# Mutating a nanobody against a glutamine amidotransferase domain

The target is a glutamine amidotransferase domain-containing protein from Bacteroidota, and the sequence shown may be just one domain of it.

Target sequence: MWLLIDNYDSFSHILLDYLQQINANTVCIQNDALSLTEIINMAPKRIILSPGPKTPEQAGITMEVIRHFHDKVPILGVCLGHQAIARFLGAKVLRSPYPVHGKTSIIKHTGSGIFKGMEQNFKVMRYHSLRVEDYEETGMVPWAMASDDQSLMAFGHQHYPLTGIQFHPESILTENGLALLKAWNTYFKNE

The binder is a nanobody, with three recognition loops, CDR1 to CDR3.

Starting sequence: QVQLVESGGGLVQTGGSLRLSCAASGRTLDLYDMGWFRQAPGKEREFVSSISRSGRYTFYANSVKGRFTISRDNAKNTVYLQMNSLKAEDTAVYYCAAREEPRGDVKKPEAYDYWGQGTQVTVSS

Co-folded model of the target and the binder:
Amino acid sequence: MWLLIDNYDSFSHILLDYLQQINANTVCIQNDALSLTEIINMAPKRIILSPGPKTPEQAGITMEVIRHFHDKVPILGVCLGHQAIARFLGAKVLRSPYPVHGKTSIIKHTGSGIFKGMEQNFKVMRYHSLRVEDYEETGMVPWAMASDDQSLMAFGHQHYPLTGIQFHPESILTENGLALLKAWNTYFKNE
Amino acid sequence: QVQLVESGGGLVQTGGSLRLSCAASGRTLDLYDMGWFRQAPGKEREFVSSISRSGRYTFYANSVKGRFTISRDNAKNTVYLQMNSLKAEDTAVYYCAAREEPRGDVKKPEAYDYWGQGTQVTVSS
């Protein structure tokens, strides 16, 4: 069973549909619906953290879930979820000088991690005013950067099964969105 | 405050094996990620291996991968380093280290808050 924690994102149903195409046993709860103990008792095999408003610290149970599960199951963070994982790891989450209000960027990636075998220079949809900075001493491994403003767009971790994606793979304007989610599944297939 | 005491060091021949233990007291080890570091004379303290607090995830320096195995037994409040196929280059003082906050690079000594006194491993021909 995979668990999607919905941070009250307007498009969580689309992300859920994508995840269910990969694992039909994917369930969704809002970030204030259950206690940590109740989530532990569900015994999720993977956790996905949705986009959402506000900051990581204001995203309900999200930070507690990361703290408990970070070394137990694969966790994928999308947009706000990406920022929450980065914040947990000790990176800074700061207001961007150039907030992005629903536009695409071209990304360049390392060809590592979930990007293995992926084409370069594809379009991704962005909806965020915060960005991750100061991540060099966190064990985070940068996988993708936005070509226009050099924002971190995706990361893995050298030790923990943590993955972040700042852009929206569920958007129709994101190229390869479902393929990236499938690659995340394959990357941790023995977890 | 957790206190760490290493044991199991000694003199061993090339190709031999040793098992190091790191016994913890004061707090339970399930609160900590654990690491092993080593320091040879005239060299910087270098990363050997780490294990997450659940025991599920491990990491090894390339120089020891395939030869050393880190493990933990939280019921005994102890971390182990099984060292096989020992080489002269493995001669060093070995230190056990613990961190409560899973921040920072596990390969860096600065990521760890608590350290043992060390145990000497000497590999002779």
């Amino acid at each position: 069973m995979w668990l999607l924690i919905d941070n009250y994102d307007s498009f969580s149903h689309i992300l859920l549909d994508y995840l269910q195409q990969i694992n039909a046993n994917t369930v969704c709860i809002q970030n204030d619906a259950l206690s940590l103990t109740e989530i532990i008792n569900m015994a999720p095999k993977r956790i996905i953290l949705s986009p959402g408003p506000k900051t990581p610290e204001q995203a309900g149970i999200t930070m507690e879930v990361i703290r408990h599960f970070h070394d137990k199951v694969p966790i994928l963070g999308v947009c706000l979820g990406h920022q929450a994982i980065a914040r947990f790891l000790g990176a800074k989450v700061l207001r961007s000088p150039y907030p992005v209000h629903g536009k695409t960027s071209i990304i360049k990636h390392t060809g590592s991690g979930i990007f293995k075998g992926m084409e370069q220079n594809f379009k991704v949809m962005r909806y965020h005013s915060l960005r991750v900075e100061d991540y060099e001493e966190t064990g985070m491994v940068p996988w993708a950067m936005a070509s226009d403003d050099q924002s971190l767009m995706a990361f893995g971790h050298q030790h923990y099964p943590l993955t972040g994606i700042q852009f929206h793979p569920e958007s129709i304007l994101t190229e390869n969105g479902l393929a990236l989610l499938k690659a995340w599944n394959t990357y941790f297939k023995n977890e | 405050q957790v206190q760490l005491v290493e044991s199991g060091g000694g003199l061993v021949q090339t190709g031999g094996s040793l098992r190091l233990s790191c016994a913890a007291s004061g707090r339970t080890l399930d609160l900590y990620d654990m690491g092993w570091f080593r320091q040879a004379p005239g060299k910087e303290r270098e990363f050997v291996s780490s294990i997450s607090r659940s025991g599920r995830y491990t990491f090894y320096a390339n120089s020891v991968k395939g030869r050393f195995t880190i493990s933990r037994d939280n019921a005994k409040n102890t971390v182990y380093l099984q060292m096989n196929s020992l080489k002269a280059e493995d001669t060093a003082v070995y230190y056990c280290a613990a961190r409560e906050e899973p921040r920072g690079d596990v390969k860096k000594p600065e990521a760890y808050d608590y350290w043992g006194q060390g145990t000497q491993v000497t590999v002779s021909s």

The target site spans helix residues Arg67, His70 and Arg87 to Leu89, and loop residues Asp71, Lys72, Gly90, Glu137, Thr138, Gln158 to Pro161 and Glu191. Numbering is sequential along each chain, without an antibody scheme.

All structures and outcomes here come from computation, not from measurement. Mutations are always in the binder, and each mutant is compared with its parent, the best design so far.

## 1. Ser52Asp/Phe59Leu/Glu101Lys/Pro102Leu

Q: The starting design has no dependable pose, so its contacts are unknown. Is this set of CDR2 and CDR3 mutations predicted to gain affinity?

A: No, predicted affinity falls. The mutant's pose is uncertain too, so contacts offer no explanation.

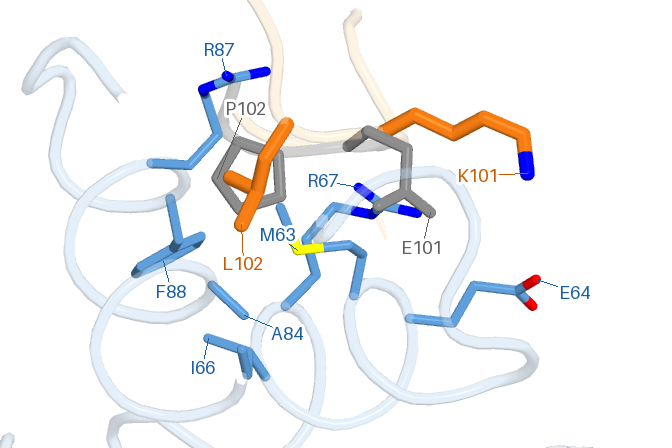
Pro102Leu and Glu101Lys near target Arg67, Arg87 and Phe88, with the old binder laid onto the new pose (old side chains gray, new orange, target residues blue). The close-ups each come from a single predicted structure, whose polar contacts are dashed; a bond that most other predictions lack is treated as absent in the text.

## 2. Ser50Ile/Gly104Thr/Asp105Arg/Lys108His

Q: Ser50 lies in CDR2 and the rest in CDR3, all without known partners. Could these mutations give a tighter hold?

A: No, the modelled hold is looser. With no reliable pose, the cause is unclear, and the starting design remains the parent.

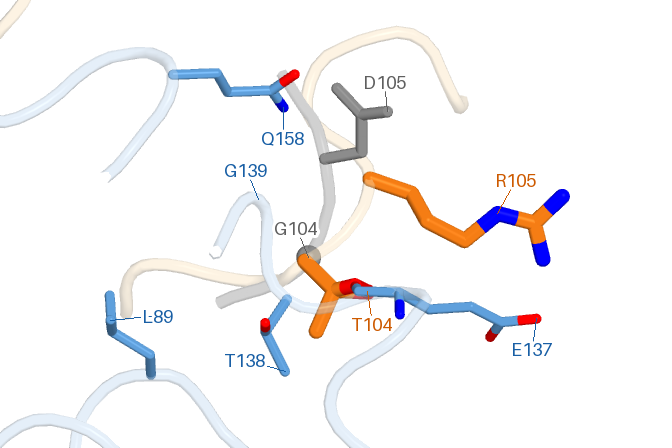
Gly104Thr and Asp105Arg near target Glu137, Thr138 and Gln158.

## 3. Lys108Arg

Q: Lys108, in CDR3, has no established contact. Is binding preserved, improved or reduced with arginine there?

A: Predicted binding is roughly preserved. The swap keeps the positive charge and leaves the pose unsettled, and it is not carried forward.

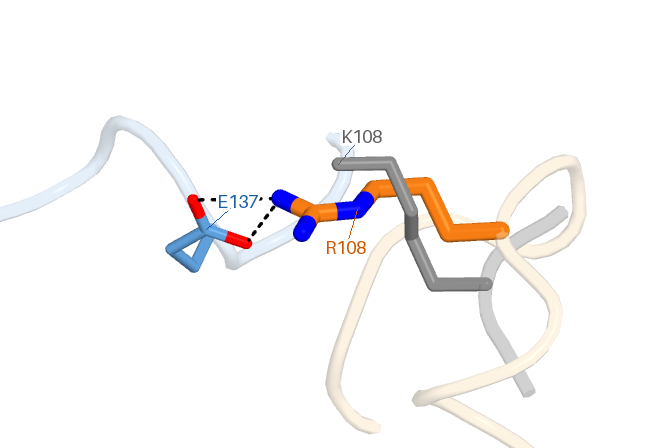
Lys108Arg with target Glu137.

## 4. Tyr57Arg

Q: Tyr57 is an aromatic CDR2 residue whose contacts are likewise unknown. Does arginine here hurt binding?

A: No, it is predicted to help greatly, and a confident pose appears. Arg57 forms a salt bridge with target Glu191, hydrogen-bonds to the backbone of Asp71, and rests against Asp71 and Pro161. Its long, positive side chain probably anchors the loop by pairing with an acid as neutral tyrosine cannot. This mutant becomes the parent.

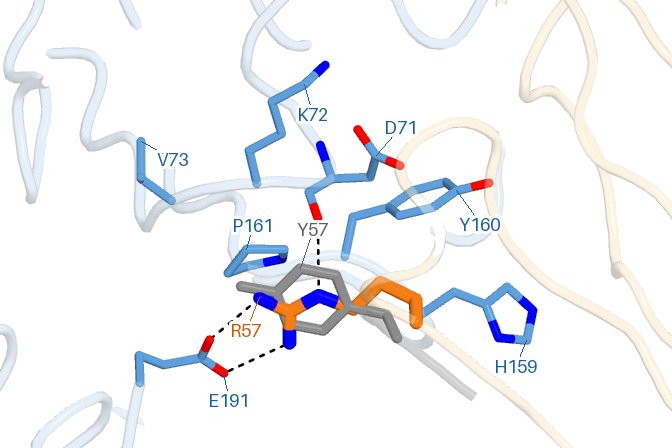
Tyr57Arg among target Asp71, Pro161 and Glu191.

## 5. Gly104Ser

Q: Gly104, in CDR3, makes a backbone-to-backbone hydrogen bond with target Glu137. Is serine a gain-of-affinity substitution?

A: No, it reduces predicted affinity. Ser104 still bonds to the Glu137 backbone, and binder Lys108 even gains a salt bridge with that residue. These contacts do not explain the loss, though the loop may need glycine's flexibility.

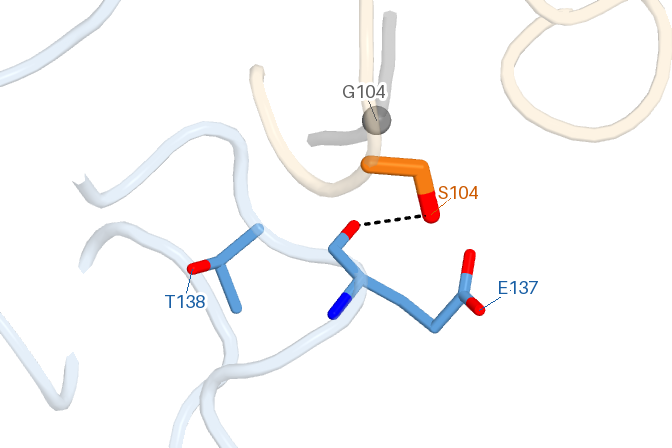
Gly104Ser beside target Glu137 and Thr138.

## 6. Ser52Leu

Q: Ser52, in CDR2, sits against target Asp71 and hydrogen-bonds to it. Could leucine tighten the hold?

A: No, the computed hold loosens. Leu52 touches target Asp71 and Tyr160 but has no hydroxyl to offer. Binder Arg57 also leaves Asp71 and bonds to the backbone of target His159. A greasy side chain probably suits this acid poorly and disturbs the neighboring arginine.

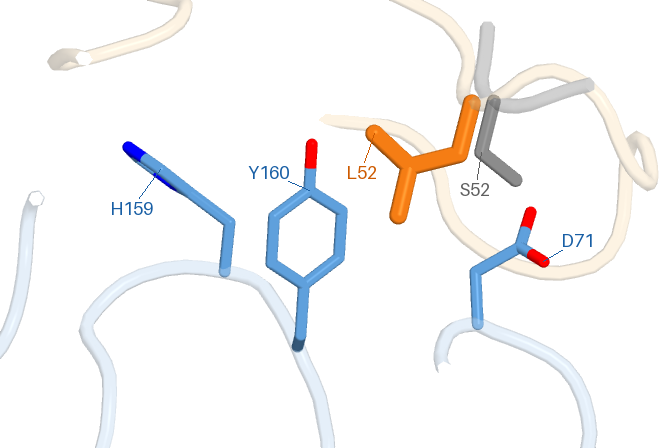
Ser52Leu near target Asp71, His159 and Tyr160.

## 7. Pro102Ile

Q: Pro102, in CDR3, nestles among the rings of target His70, Phe88 and Tyr160. Is binding preserved, improved or reduced with isoleucine?

A: Greatly reduced, in the prediction. Ile102 meets the same rings, but binder Arg103 loses touch with target Leu89. Proline may fix a loop shape that positions its neighbor, which hydrophobicity alone cannot do.

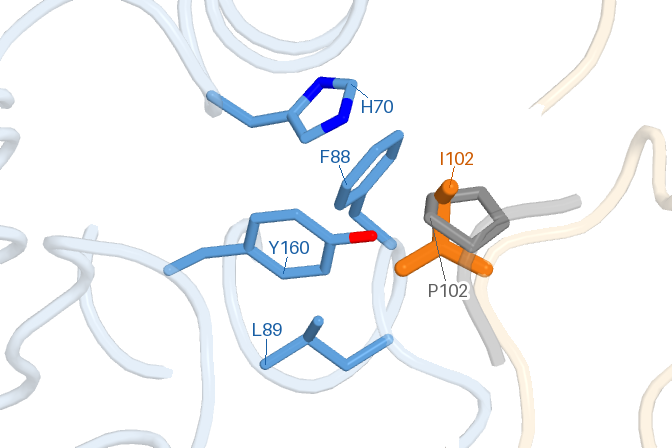
Pro102Ile with target His70, Phe88, Leu89 and Tyr160.

## 8. Arg56Tyr/Val106Pro/Lys108Arg/Ala111Gly

Q: In CDR2, Arg56 lies against target Lys72 and bonds to its backbone. In CDR3, Val106 touches target His159, while Lys108 and Ala111 have no lasting contacts. Do these mutations hurt binding?

A: Yes, predicted binding suffers badly. Tyr56 still touches Lys72, without the hydrogen bond, and Pro106 still touches His159. So small a change in contacts hardly explains the drop. The new proline or glycine might reshape CDR3, but no mutation is isolated.

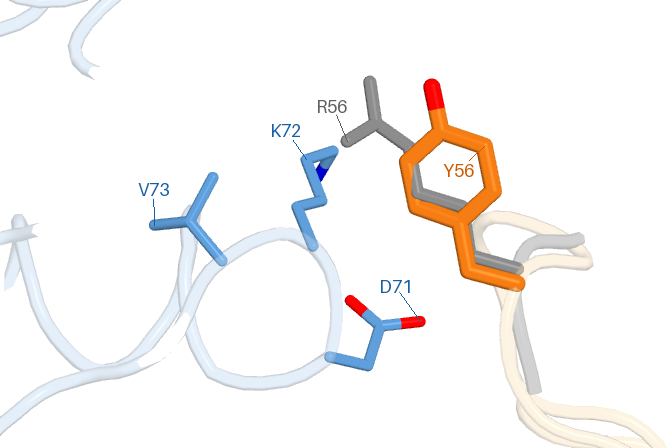
Arg56Tyr beside target Asp71, Lys72 and Val73.

## 9. Phe59Trp

Q: Phe59, in CDR2, leans on target His159. Is tryptophan a gain-of-affinity substitution?

A: Yes, predicted affinity improves. Trp59 keeps His159 and also reaches target Tyr160, so the larger ring system probably covers this aromatic patch more fully. This mutant is the new parent.

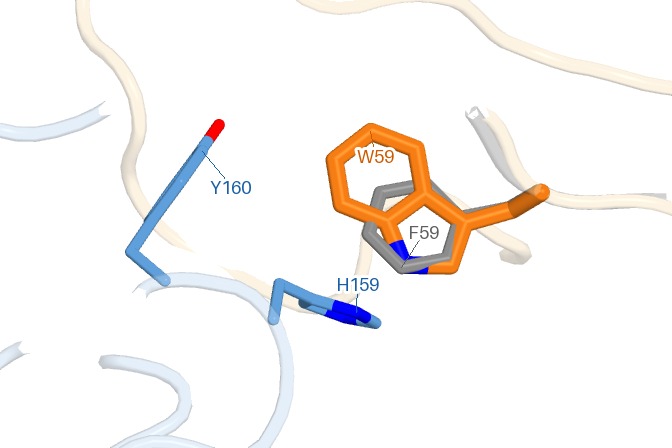
Phe59Trp against target His159 and Tyr160.

## 10. Ser54Gly/Glu101Asp/Pro102Leu/Arg103Leu

Q: Ser54, in CDR2, bonds to target Asp71 and touches Lys72. In CDR3, Glu101 forms a salt bridge with target Arg67, and Pro102 fills the aromatic cluster. Arg103 bonds to the target's Phe88 backbone and touches Leu89 and Gly90, close to the like-charged Arg87. Could these mutations give a tighter hold?

A: No, the modelled hold is far looser, and the pose becomes unreliable. Losing the hydroxyl, shortening the acid and replacing the proline could each contribute.

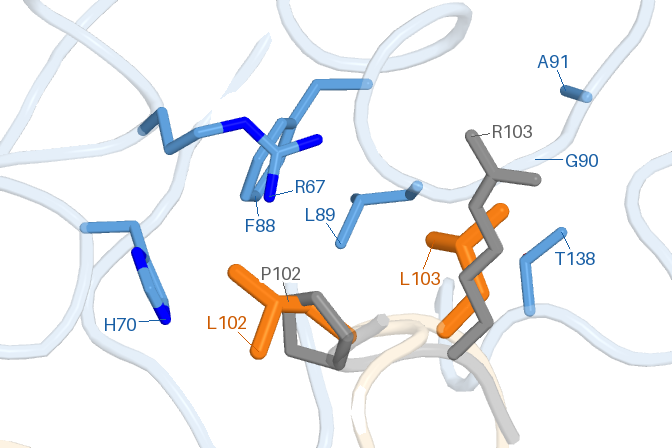
Pro102Leu and Arg103Leu, laid onto the parent's pose, near target His70, Phe88 and Leu89.

## 11. Asp33Met/Ser52Arg/Arg56Phe/Arg57Tyr

Q: Asp33, in CDR1, hydrogen-bonds to target Tyr160. Ser52, Arg56 and Arg57 engage the target's Asp71, Lys72 and Glu191. Is binding preserved, improved or reduced by these replacements?

A: Predicted binding is sharply reduced, with no trustworthy pose. Undoing Tyr57Arg is a likely cause, given that mutation's effect alone, though the others may add to it.

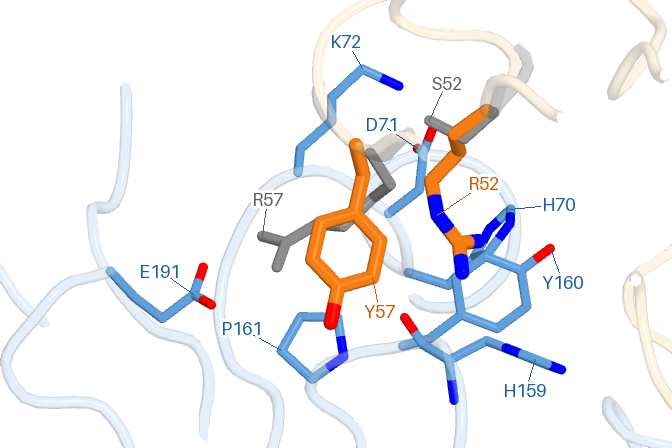
Arg57Tyr and Ser52Arg, laid onto the parent's pose, near target Asp71, Pro161 and Glu191.

## 12. Ser54Val

Q: Ser54 bonds to target Asp71 through both backbone and side chain, and touches Lys72. Does valine hurt binding?

A: Yes, predicted binding is much worse, and no convincing pose remains. Valine probably presses a branched, nonpolar group against an acid that needs a hydrogen-bond donor.

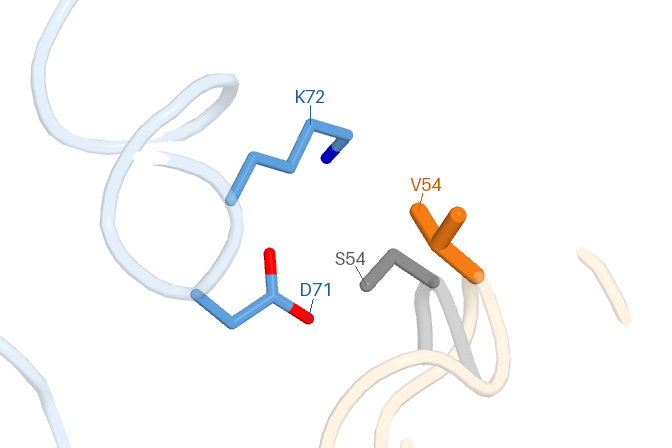
Ser54Val beside target Asp71 and Lys72.

## 13. Arg56Leu/Glu100Leu/Arg103Gln/Asp105Ser

Q: Arg56 bonds to the backbone of target Lys72. In CDR3, Glu100 grazes target Arg67, Arg103 bonds to the Phe88 backbone near Arg87, and Asp105 bonds to His159. Does this combination gain affinity?

A: Yes, predicted affinity rises. Gln103 keeps the bond to target Phe88 and the contacts with Leu89 and Gly90, without placing a positive charge beside Arg87. Leu56 rests on Lys72, Leu100 brushes Arg67, and Ser105 only skims Gln158 and His159.

The gain comes despite lost hydrogen bonds at binder positions 56, 104 and 105. Relief of charge repulsion is a plausible reason, but no mutation is tested alone. All four pass into the new parent.

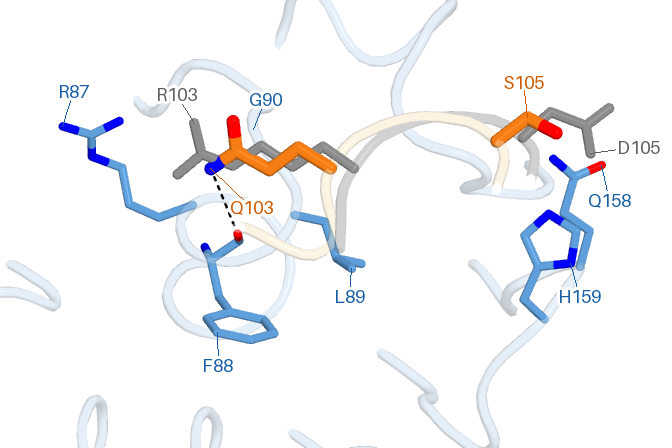
Arg103Gln and Asp105Ser near target Arg87, Phe88, Gln158 and His159.

## 14. Asp33Glu/Ser52Gly/Arg57Gly/Lys108Arg

Q: Asp33 bonds to target Tyr160 and lies near the like-charged Asp71. Ser52 and Arg57 both bond to Asp71, Arg57 pairs with Glu191, and Lys108 just reaches Glu137. Could these mutations tighten the hold?

A: No, the computed hold is much looser, and the pose is no longer credible. The glycines remove side chains that grip the target's acids, a likely though unisolated cause.

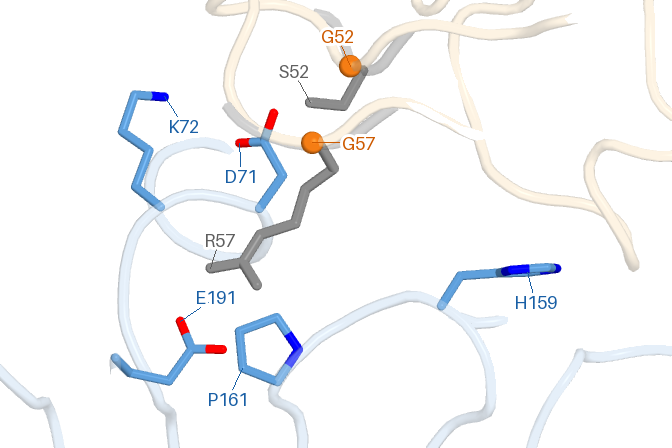
Arg57Gly and Ser52Gly, laid onto the parent's pose, near target Asp71 and Glu191.

## 15. Ser52Arg/Gly55Ile/Glu101Asp/Val106Leu

Q: Ser52 bonds to target Asp71, Glu101 pairs with Arg67, and Val106 touches His159 and bonds to it through its own backbone. Gly55, in CDR2, has no regular partner. Is binding preserved, improved or reduced?

A: Heavily reduced, by prediction, with no dependable pose. Arginine may be too bulky for position 52 despite its attractive charge, and the shorter Asp101 may not reach Arg67. The effects cannot be separated.

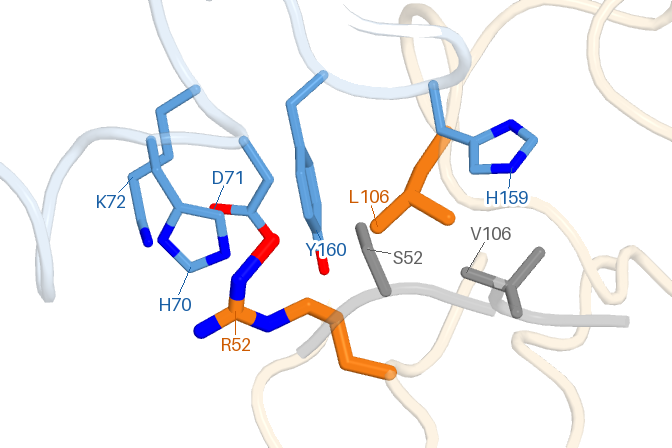
Ser52Arg and Val106Leu near target Asp71, His159 and Tyr160.

## 16. Arg99Pro

Q: Arg99, early in CDR3, hydrogen-bonds to target Tyr160. Does proline hurt binding?

A: Yes, predicted binding falls steeply, and the pose becomes uncertain. Proline cannot donate a hydrogen bond and may also distort the base of the loop.

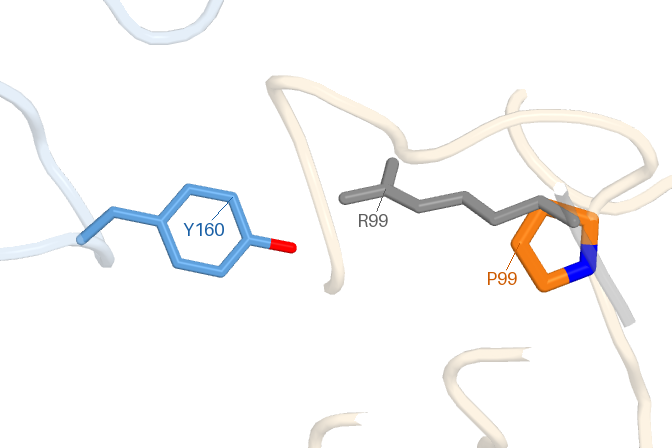
Arg99Pro with target Tyr160.

## 17. Pro102Val

Q: Pro102 still sits among target His70, Phe88 and Tyr160. Is valine, which is similar in size, a gain-of-affinity substitution?

A: No, it lowers predicted affinity. Val102 keeps those contacts, and binder Gly104 regains its bond to target Glu137, but binder Gln103 lets go of Phe88 and Leu89. As with isoleucine, the damage appears next door, suggesting that proline shapes the loop.

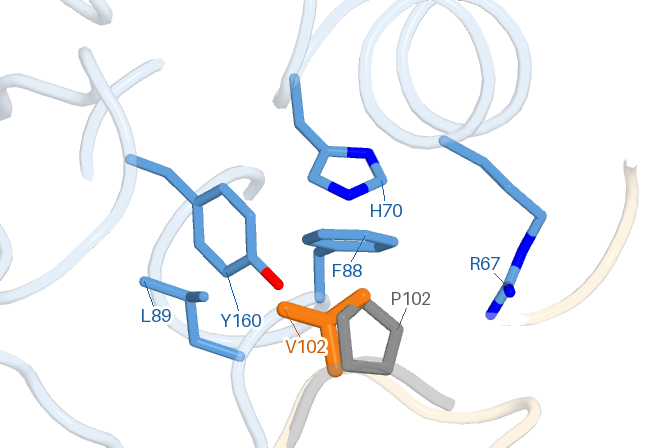
Pro102Val with target His70, Phe88, Leu89 and Tyr160.

## 18. Ser54Phe

Q: Ser54 still bonds to target Asp71 and touches Lys72. Could phenylalanine give a tighter hold?

A: No, the modelled hold is far looser, with no reliable pose. Like valine, the ring removes the hydroxyl and probably crowds a tight, polar spot.

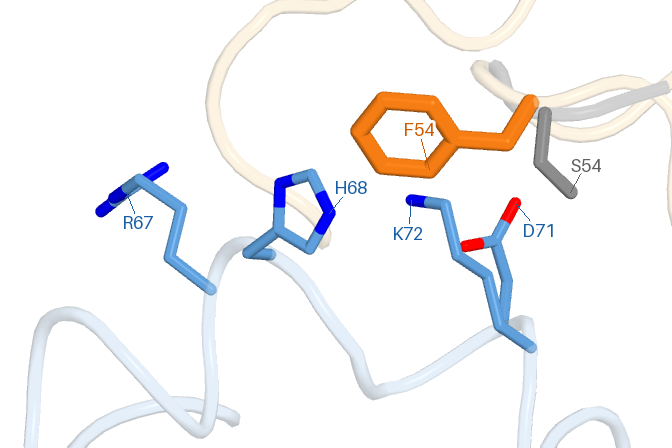
Ser54Phe, laid onto the parent's pose, near target Asp71 and Lys72.

## The best design

Mutant 13 is best overall, with a confident modelled interface and far better predicted binding than the start. It carries Arg56Leu/Tyr57Arg/Phe59Trp/Glu100Leu/Arg103Gln/Asp105Ser.

Final sequence: QVQLVESGGGLVQTGGSLRLSCAASGRTLDLYDMGWFRQAPGKEREFVSSISRSGLRTWYANSVKGRFTISRDNAKNTVYLQMNSLKAEDTAVYYCAARLEPQGSVKKPEAYDYWGQGTQVTVSS

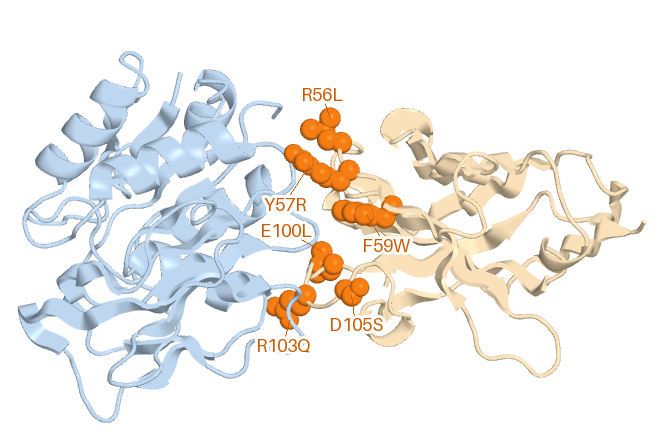
The whole final complex, with the target pale blue, the binder pale orange and side chains that differ from the start as orange spheres.

## What this target wants

Around the target's acids, the predictions favor a polar CDR2: arginine at binder position 57 to reach Glu191, and small serines at 52 and 54 to bond with Asp71. Binder Arg53, never varied, also touches target His70 and bonds to Asp71 through its backbone.

On the target's aromatic patch, they favor tryptophan at 59 against His159 and Tyr160, and proline at 102 among His70, Phe88 and Tyr160. Arg99 supplies a hydrogen bond to Tyr160, and glycine beats serine at 104.

The support is less direct for positions changed only in groups. There the best design has Asp33 bonding to target Tyr160, Leu56 on Lys72, Glu101 paired with Arg67, Val106 on His159 and neutral Gln103 near Arg87.

The predictions disfavor losing Arg57, putting bulky or nonpolar side chains at 52 or 54, placing proline at 99, and trading Pro102 for a branched hydrophobic residue.